# A nanobody against the strands of a zinc ribbon protein

An arginine, long and positively charged, stood out among the threonines and valines of this site on a zinc ribbon domain-containing protein from Actinomycetes. The binder was a 126-residue nanobody. All structures and changes in binding described here came from computation, not measurement.

Target sequence: MTHRVYCSICGRRFHRRTKTRRHVSYKFWWCETATRGKGNPCHAPQVRETELRRAITCVLDLGEWENDAVLEQVRTITISPNRQAVVTLEDGRVHTITLGEEN

Starting nanobody: QVQLVESGGGLVQAGDSLRLSCAASGRSSSPYYDGWFRQALGKEREFVAVIFWFNGHTYYTDSVKGRFTISRDNAKNTVYLQMNSLKPEDTAVYYCARGEVTGTHNYRYASDYSYWGQGTQVTVSS

The two are predicted to dock like this:
Amino acid sequence: MTHRVYCSICGRRFHRRTKTRRHVSYKFWWCETATRGKGNPCHAPQVRETELRRAITCVLDLGEWENDAVLEQVRTITISPNRQAVVTLEDGRVHTITLGEEN
Amino acid sequence: QVQLVESGGGLVQAGDSLRLSCAASGRSSSPYYDGWFRQALGKEREFVAVIFWFNGHTYYTDSVKGRFTISRDNAKNTVYLQMNSLKPEDTAVYYCARGEVTGTHNYRYASDYSYWGQGTQVTVSS
């Protein structure tokens, strides 16, 4: 999914990052502009990798995450501030799906 | 509601360039994409190009790749189709259209576009 996750606000990519809370590490995605700090903030939400995978798996009607199937079918996913995402597929399909909250 | 008005069609010679414009009025409340379709005499309407407003990405049918460029001007709410190296086979009525993503849509299918312009004729002579 590297280079396939975009921000609807600024058009730049999301980057995969690691966060540790209470001795638990998890992966999340956040807009390149938002990670640059307070000087030029983007209001893009942070998205857990587990939720991104759930959403894509749902759109593809897969029983589980299958990396090769995802890379063959998913062209882009574009994330908006209200946690809506638009998934664009290589066959021309365009899906709107809601991403779950961080937790 | 959205209204779309094409302009810029005409008669040109093979090898010439032409730029079509599609001015949009009204508001879309959902993520949307704008596309160009064309219909040659006796043929079905076919997909040419699309631009997504939510990420700015563009896609083309194979026969126009490298010759046609779709672009947008956010300030003017206008989409353009720059057509270079025109061929007689590009002769058609060109339509702009808008699809709104309210679930599942396919940008290659004319039936998945909700708003259409009236069309502009492009004729390429040899």

Numbering runs sequentially along each chain, without an antibody scheme. In the starting model, the nanobody's CDR3 ran alongside target residues Gly92 to Thr96, pairing backbone to backbone. CDR1 and CDR2 covered the neighbouring strands, reaching that arginine, Arg75. Every mutation was in the nanobody, and each mutant was built on and compared with the incumbent, the best design up to then.

## The CDR2 face and its neighbours

The first mutant carried methionine in place of Tyr33 and glutamate in place of Phe52. Tyr33, in CDR1, had no steady target contact, while Phe52, in CDR2, lay against target Thr88 and Val94. The pair made predicted binding weaker. No reliable complex emerged, but a carboxylate would plausibly be a poor substitute for a ring over a valine.

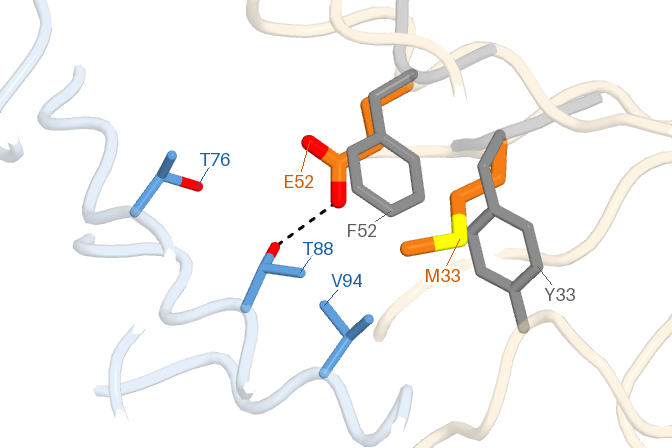
Glutamate for Phe52 and methionine for Tyr33 near target Thr88 and Val94, with old side chains gray, new ones orange and target residues blue. Dashes in these pictures mark polar contacts in a single prediction; only those that persist from model to model count as bonds in the text.

Next came tryptophan in place of Phe52 and asparagine in place of Gly103, whose backbone in CDR3 hydrogen-bonded to that of target Thr96. With both included, the binder was expected to underperform the incumbent. Its placement was uncertain. Both mutations added bulk, and either could have crowded the interface.

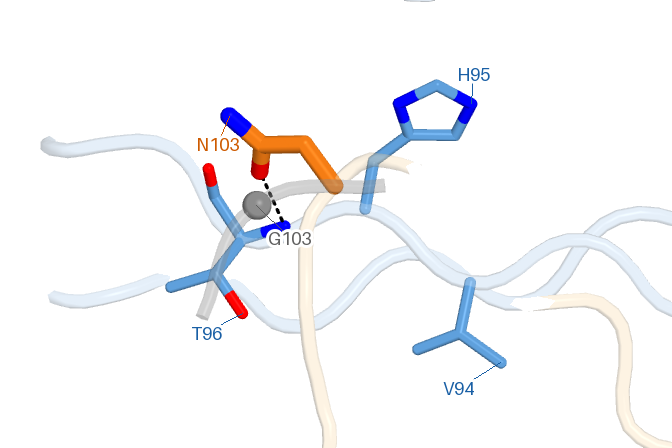
Asparagine for Gly103 beside target Val94, His95 and Thr96.

Asparagine in place of Phe52 was paired with methionine in place of His57, the CDR2 residue resting on target Tyr6. The combination hurt computed binding and left the docking unresolved. Two flat rings had gone, so poorer packing was a reasonable guess.

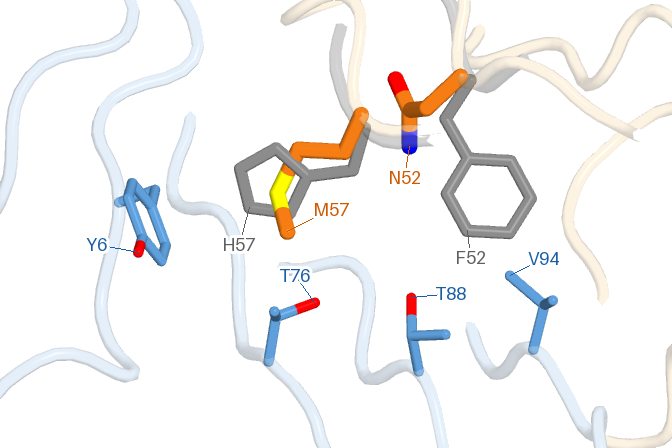
Methionine for His57 and asparagine for Phe52, overlaid on the earlier pose, with target Tyr6, Thr88 and Val94.

## Around target Arg75 and the Asp91 turn

Phenylalanine in place of Tyr33 came with leucine in place of Arg108. That CDR3 arginine had leaned on target Asp91 and hydrogen-bonded to the backbone of Glu90 and Asp91, close to the like charge of Arg75. The mutations made predicted binding much stronger, and both were carried forward. Phe33 now packed against target Val94, while Leu108 only grazed Asp91 and Gly92. Relief of charge repulsion and added nonpolar contact could each have outweighed the lost hydrogen bonds; their shares were not separable.

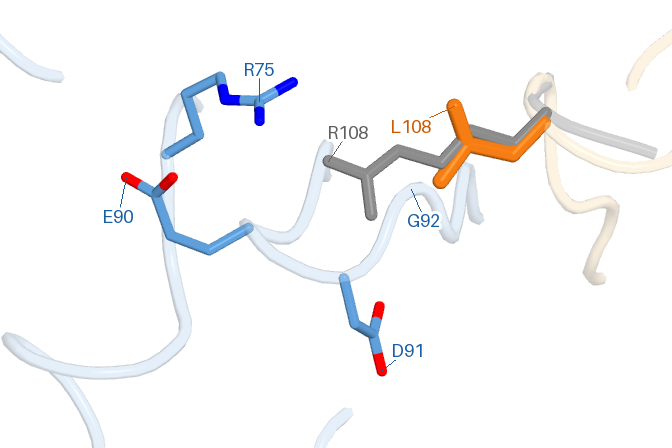
Leucine for Arg108 near target Arg75, Glu90, Asp91 and Gly92.

Another mutant had isoleucine in place of Asn106 and arginine in place of Tyr107. Asn106 had hydrogen-bonded to the target's Asp91 backbone and touched Gly92 and Arg93; Tyr107 had hydrogen-bonded to Arg75 and paired its backbone with Gly92. This binder was predicted to fall far short of the incumbent, with no dependable pose. Isoleucine has no side-chain hydrogen bond to offer, and the arginine probably put positive charge back beside Arg75.

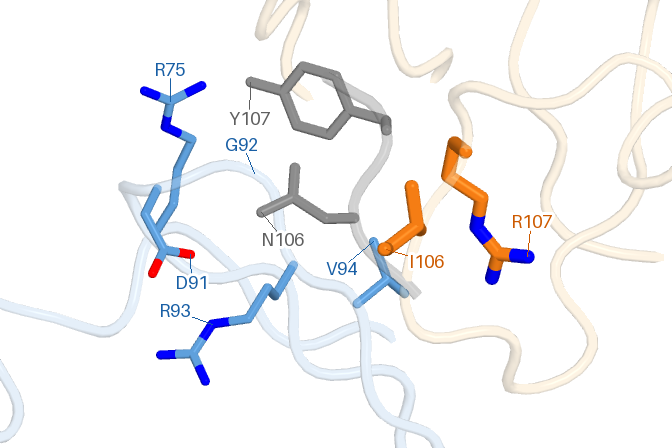
Arginine for Tyr107 and isoleucine for Asn106, with target Arg75, Asp91 and Gly92.

Leucine in place of Thr104 was evaluated with glutamate in place of Asn106. The threonine had lain against target Arg93 and His95, hydrogen-bonding to the latter. Together they badly hurt modelled binding, and the complex was ill defined. Glutamate may have been unwelcome beside target Asp91, or leucine the wrong shape for the threonine's spot.

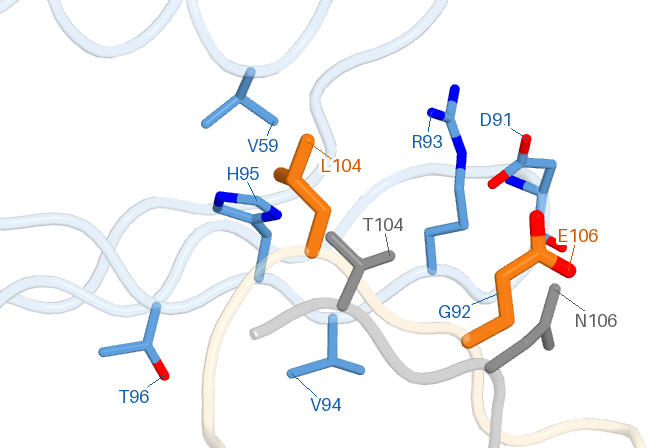
Leucine for Thr104 and glutamate for Asn106, overlaid on the earlier pose, with target Asp91, Arg93 and His95.

## Over target Val94 and along its strand

Leucine in place of Phe52 was combined with glycine in place of His105, which had met target Val94 through its backbone. These made predicted binding weaker. Gly105 kept the backbone bond, but Leu52 only brushed target Thr88, and both it and Phe33 lost Val94. The nanobody's Thr104 gained a hydrogen bond to the Val94 backbone and Tyr107 packed against that valine, apparently too little to replace the original aromatic cover.

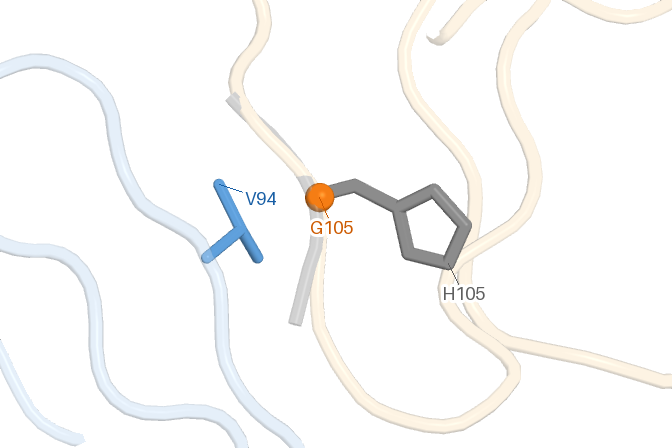
Glycine for His105 opposite target Val94.

Leucine in place of Phe33 and isoleucine in place of Tyr107 altered the residues contacting target Val94 and Arg75, respectively. With these present, the binder was expected to trail the incumbent by a wide margin. It could not be placed reliably. Leucine may have covered the valine less well, and isoleucine lacked a hydroxyl for the arginine.

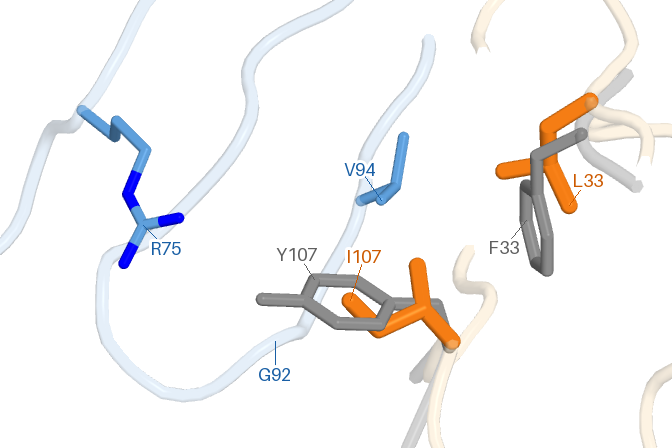
Isoleucine for Tyr107 and leucine for Phe33, with target Arg75, Gly92 and Val94.

A triple mutant put tyrosine in place of Phe52, leucine in place of Gly103 and aspartate in place of Thr104, residues that had faced target Thr88 and Val94, Thr96, and Arg93 and His95, respectively. It hurt computed binding severely. Without a trustworthy structure the cause stayed open, although leucine could have obstructed the backbone pairing at Thr96.

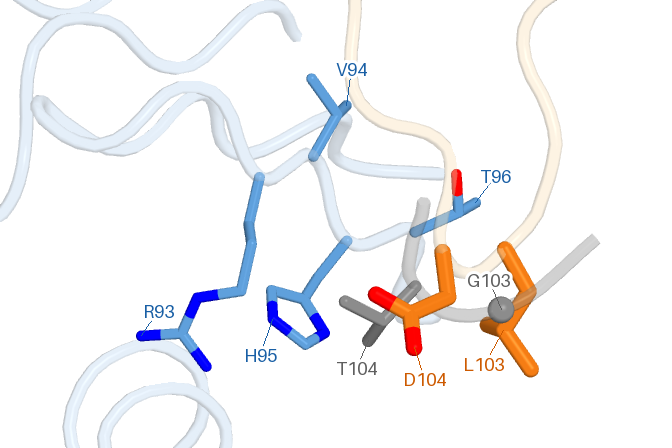
Leucine for Gly103 and aspartate for Thr104 along target Arg93 to Thr96.

Alanine in place of Phe54 accompanied asparagine in place of Gly103, opposite target Thr96. Phe54, in CDR2, had spread across target Thr78, Val86 and Val94. The pair made predicted binding far weaker and the pose doubtful. A methyl group could hardly fill the ring's space, though the asparagine had already featured in a weaker mutant.

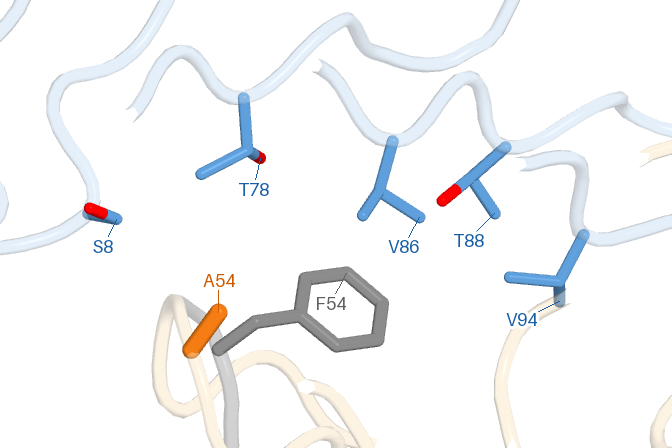
Alanine for Phe54, overlaid on the earlier pose, with target Thr78, Val86 and Val94.

Glycine in place of Asn55, arginine in place of Gly103 and threonine in place of Asn106 altered the hydrogen-bonding partners of target Thr78, Thr96 and Asp91, respectively. The binder carrying them was predicted to do far worse than the incumbent. No clear binding mode was found; losing both amides and crowding the strand might all have contributed.

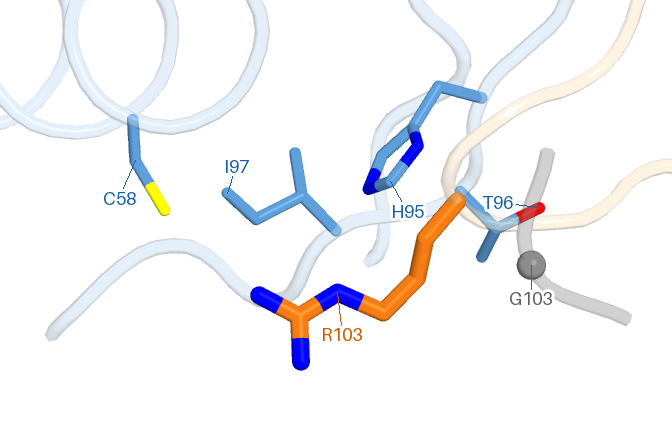
Arginine for Gly103, overlaid on the earlier pose, near target His95, Thr96 and Ile97.

## The two flanks, at target Arg75 and Thr96

Aspartate in place of Tyr59, whose ring in CDR2 lay against target Arg75, was assessed with tyrosine in place of Gly103, beside target Thr96. This greatly hurt modelled binding, leaving no credible arrangement. Aspartate might seem a natural partner for arginine, but any attraction apparently failed to offset the lost ring, the added bulk at 103, or both.

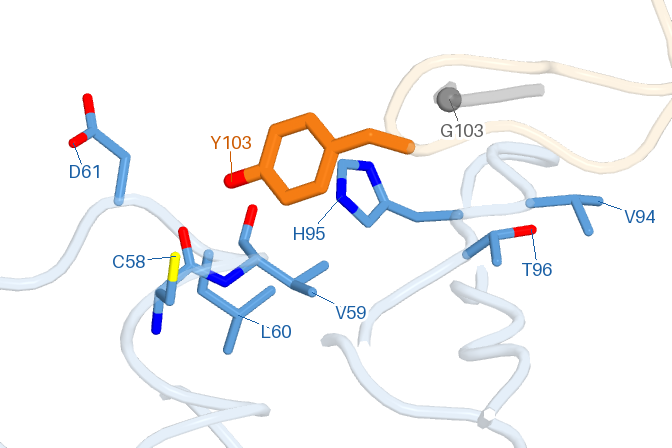
Tyrosine for Gly103, overlaid on the earlier pose, near target Val94, His95 and Thr96.

Aspartate in place of Phe52, over target Thr88 and Val94, came with phenylalanine in place of Leu108, which had skimmed target Asp91 and Gly92. They made predicted binding much weaker. The geometry was unreliable, but I suspected the charge on a nonpolar patch, without being able to clear Phe108.

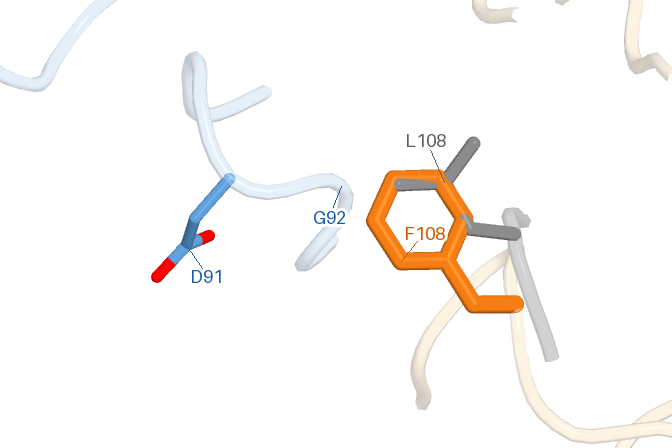
Phenylalanine for Leu108 beside target Asp91 and Gly92.

Leucine in place of Phe33, phenylalanine in place of Tyr59 and aspartate in place of Asn106 changed the contacts with target Val94, Arg75 and the Asp91 turn. With all three, the binder was expected to lag well behind the incumbent, and its position was unsettled. Aspartate resembles asparagine in shape but normally cannot donate a side-chain hydrogen bond, which may have mattered. The lost hydroxyl at 59 could not be judged separately.

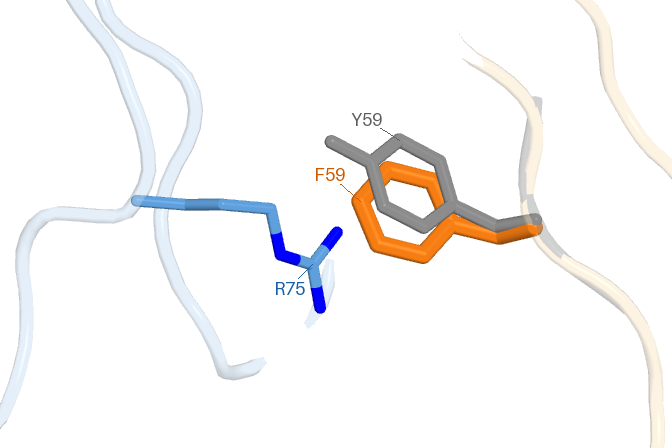
Phenylalanine for Tyr59, overlaid on the earlier pose, against target Arg75.

Serine in place of Phe54, over target Thr78, Val86 and Val94, was tested with phenylalanine in place of Val101. That CDR3 valine had nestled against target Val94, His95 and Thr96, with a backbone hydrogen bond to Thr96. The mutations sharply hurt computed binding. No convincing complex formed, perhaps because one position was left underfilled and the other overfilled.

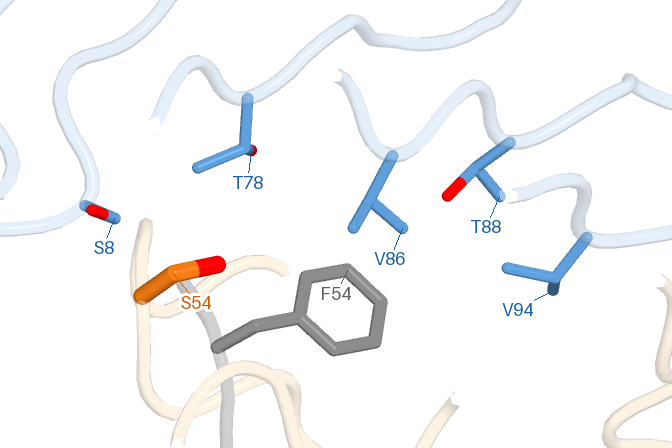
Serine for Phe54 near target Thr78, Val86 and Val94.

## The CDR3 strand and the CDR2 rim

Alanine in place of Gly103 and tyrosine in place of His105 altered residues whose backbones paired with target Thr96 and Val94. They made predicted binding far weaker, with no secure pose. Even a methyl group may have been too much at 103, since glycine can adopt conformations that other residues resist, but the tyrosine was also a suspect.

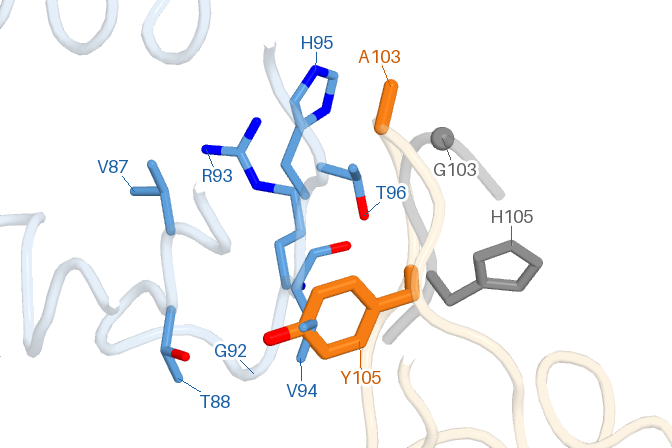
Tyrosine for His105 and alanine for Gly103, overlaid on the earlier pose, along target Gly92 to Thr96.

Within CDR3, one mutant had glutamate in place of Gly99, valine in place of Thr104 and serine in place of His105. Gly99 had no steady contact, Thr104 had touched target Arg93 and hydrogen-bonded to His95, and His105 had paired with target Val94. This binder was predicted to outbind the incumbent, and replaced it. Glu99 stayed clear of the target, Val104 packed on Arg93 and His95 without the hydrogen bond, and Ser105 kept the backbone pairing. The nanobody's Thr102 gained a backbone hydrogen bond to target Thr96. Valine, branched like threonine and at home in strands, may have steadied the segment, though no single mutation could be credited.

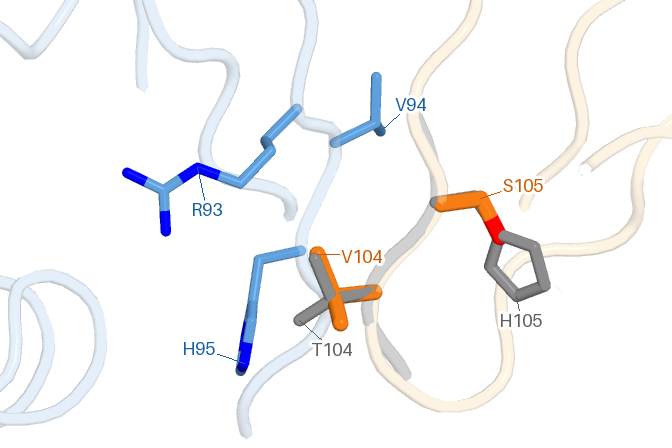
Valine for Thr104 and serine for His105, with target Arg93, Val94 and His95.

In CDR2, aspartate in place of Trp53, which had no steady target contact, was evaluated with tryptophan in place of Tyr59, against target Arg75. The pair helped predicted binding, and both were kept. Asp53 made no steady contact either, and Trp59 still lay on Arg75. The nanobody's Pro31 lost a contact with target Gln84, and the Thr102 hydrogen bond disappeared. The broader indole may have suited the arginine's flat charged group, but the contacts alone did not explain the gain.

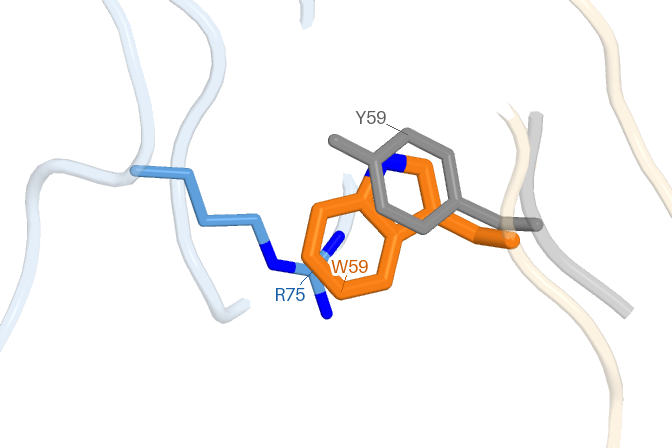
Tryptophan for Tyr59 against target Arg75.

Arginine in place of Gly103 and glutamate in place of Ser105 revisited the backbone partners of target Thr96 and Val94. They made predicted binding much weaker. Glu105 kept its backbone bond, but Arg103 had no steady contact. The nanobody's Pro31 lost target Val86 and Thr96, and Phe52 lost Thr88, while Phe54, His57 and Thr58 picked up target Ser8, Thr76 and Arg75, respectively. This suggested that the binder had shifted as the pairing at Thr96 came apart.

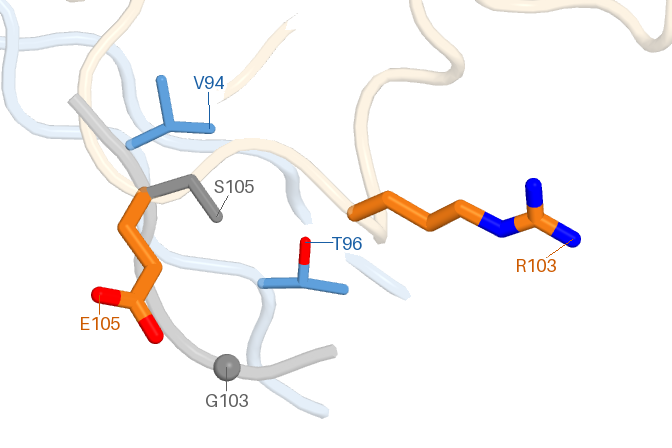
Glutamate for Ser105 and arginine for Gly103, with target Val94 and Thr96.

## What the target wanted

The best design carried Phe33, Asp53, Trp59, Glu99, Val104, Ser105 and Leu108. Its modelled interface was confident, and it was predicted to bind far better than the start.

Final nanobody: QVQLVESGGGLVQAGDSLRLSCAASGRSSSPYFDGWFRQALGKEREFVAVIFDFNGHTWYTDSVKGRFTISRDNAKNTVYLQMNSLKPEDTAVYYCAREEVTGVSNYLYASDYSYWGQGTQVTVSS

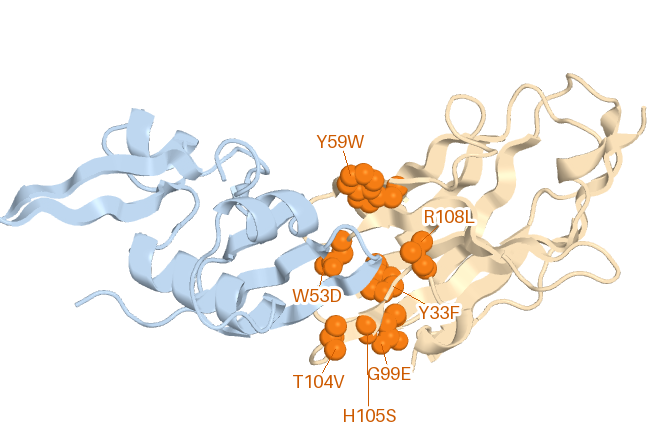
The whole final complex, target pale blue and nanobody pale orange, with side chains that differ from the start as orange spheres.

Because mutations always came in groups, the preferences at single positions remained inferences. The predictions favored a nonpolar cover over target Val94, Val86 and Thr88, built from the binder's Phe33, Phe52, Phe54 and Val101, with Pro31 alongside. They favored CDR3 pairing backbone to backbone with target Gly92, Val94 and Thr96, using glycine at 103, a compact branched residue at 104 and serine at 105. Near target Arg75 they favored tryptophan at 59, Tyr107 for a hydrogen bond and uncharged leucine at 108. The binder's Asn106 and Asn55 supplied hydrogen bonds to the target's Asp91 backbone and Thr78, and His57 rested on target Tyr6.

The predictions argued against placing positive charge beside target Arg75, shrinking Phe54, or replacing Phe52, Gly103 or Asn106: every mutant that did so was computed to bind less well.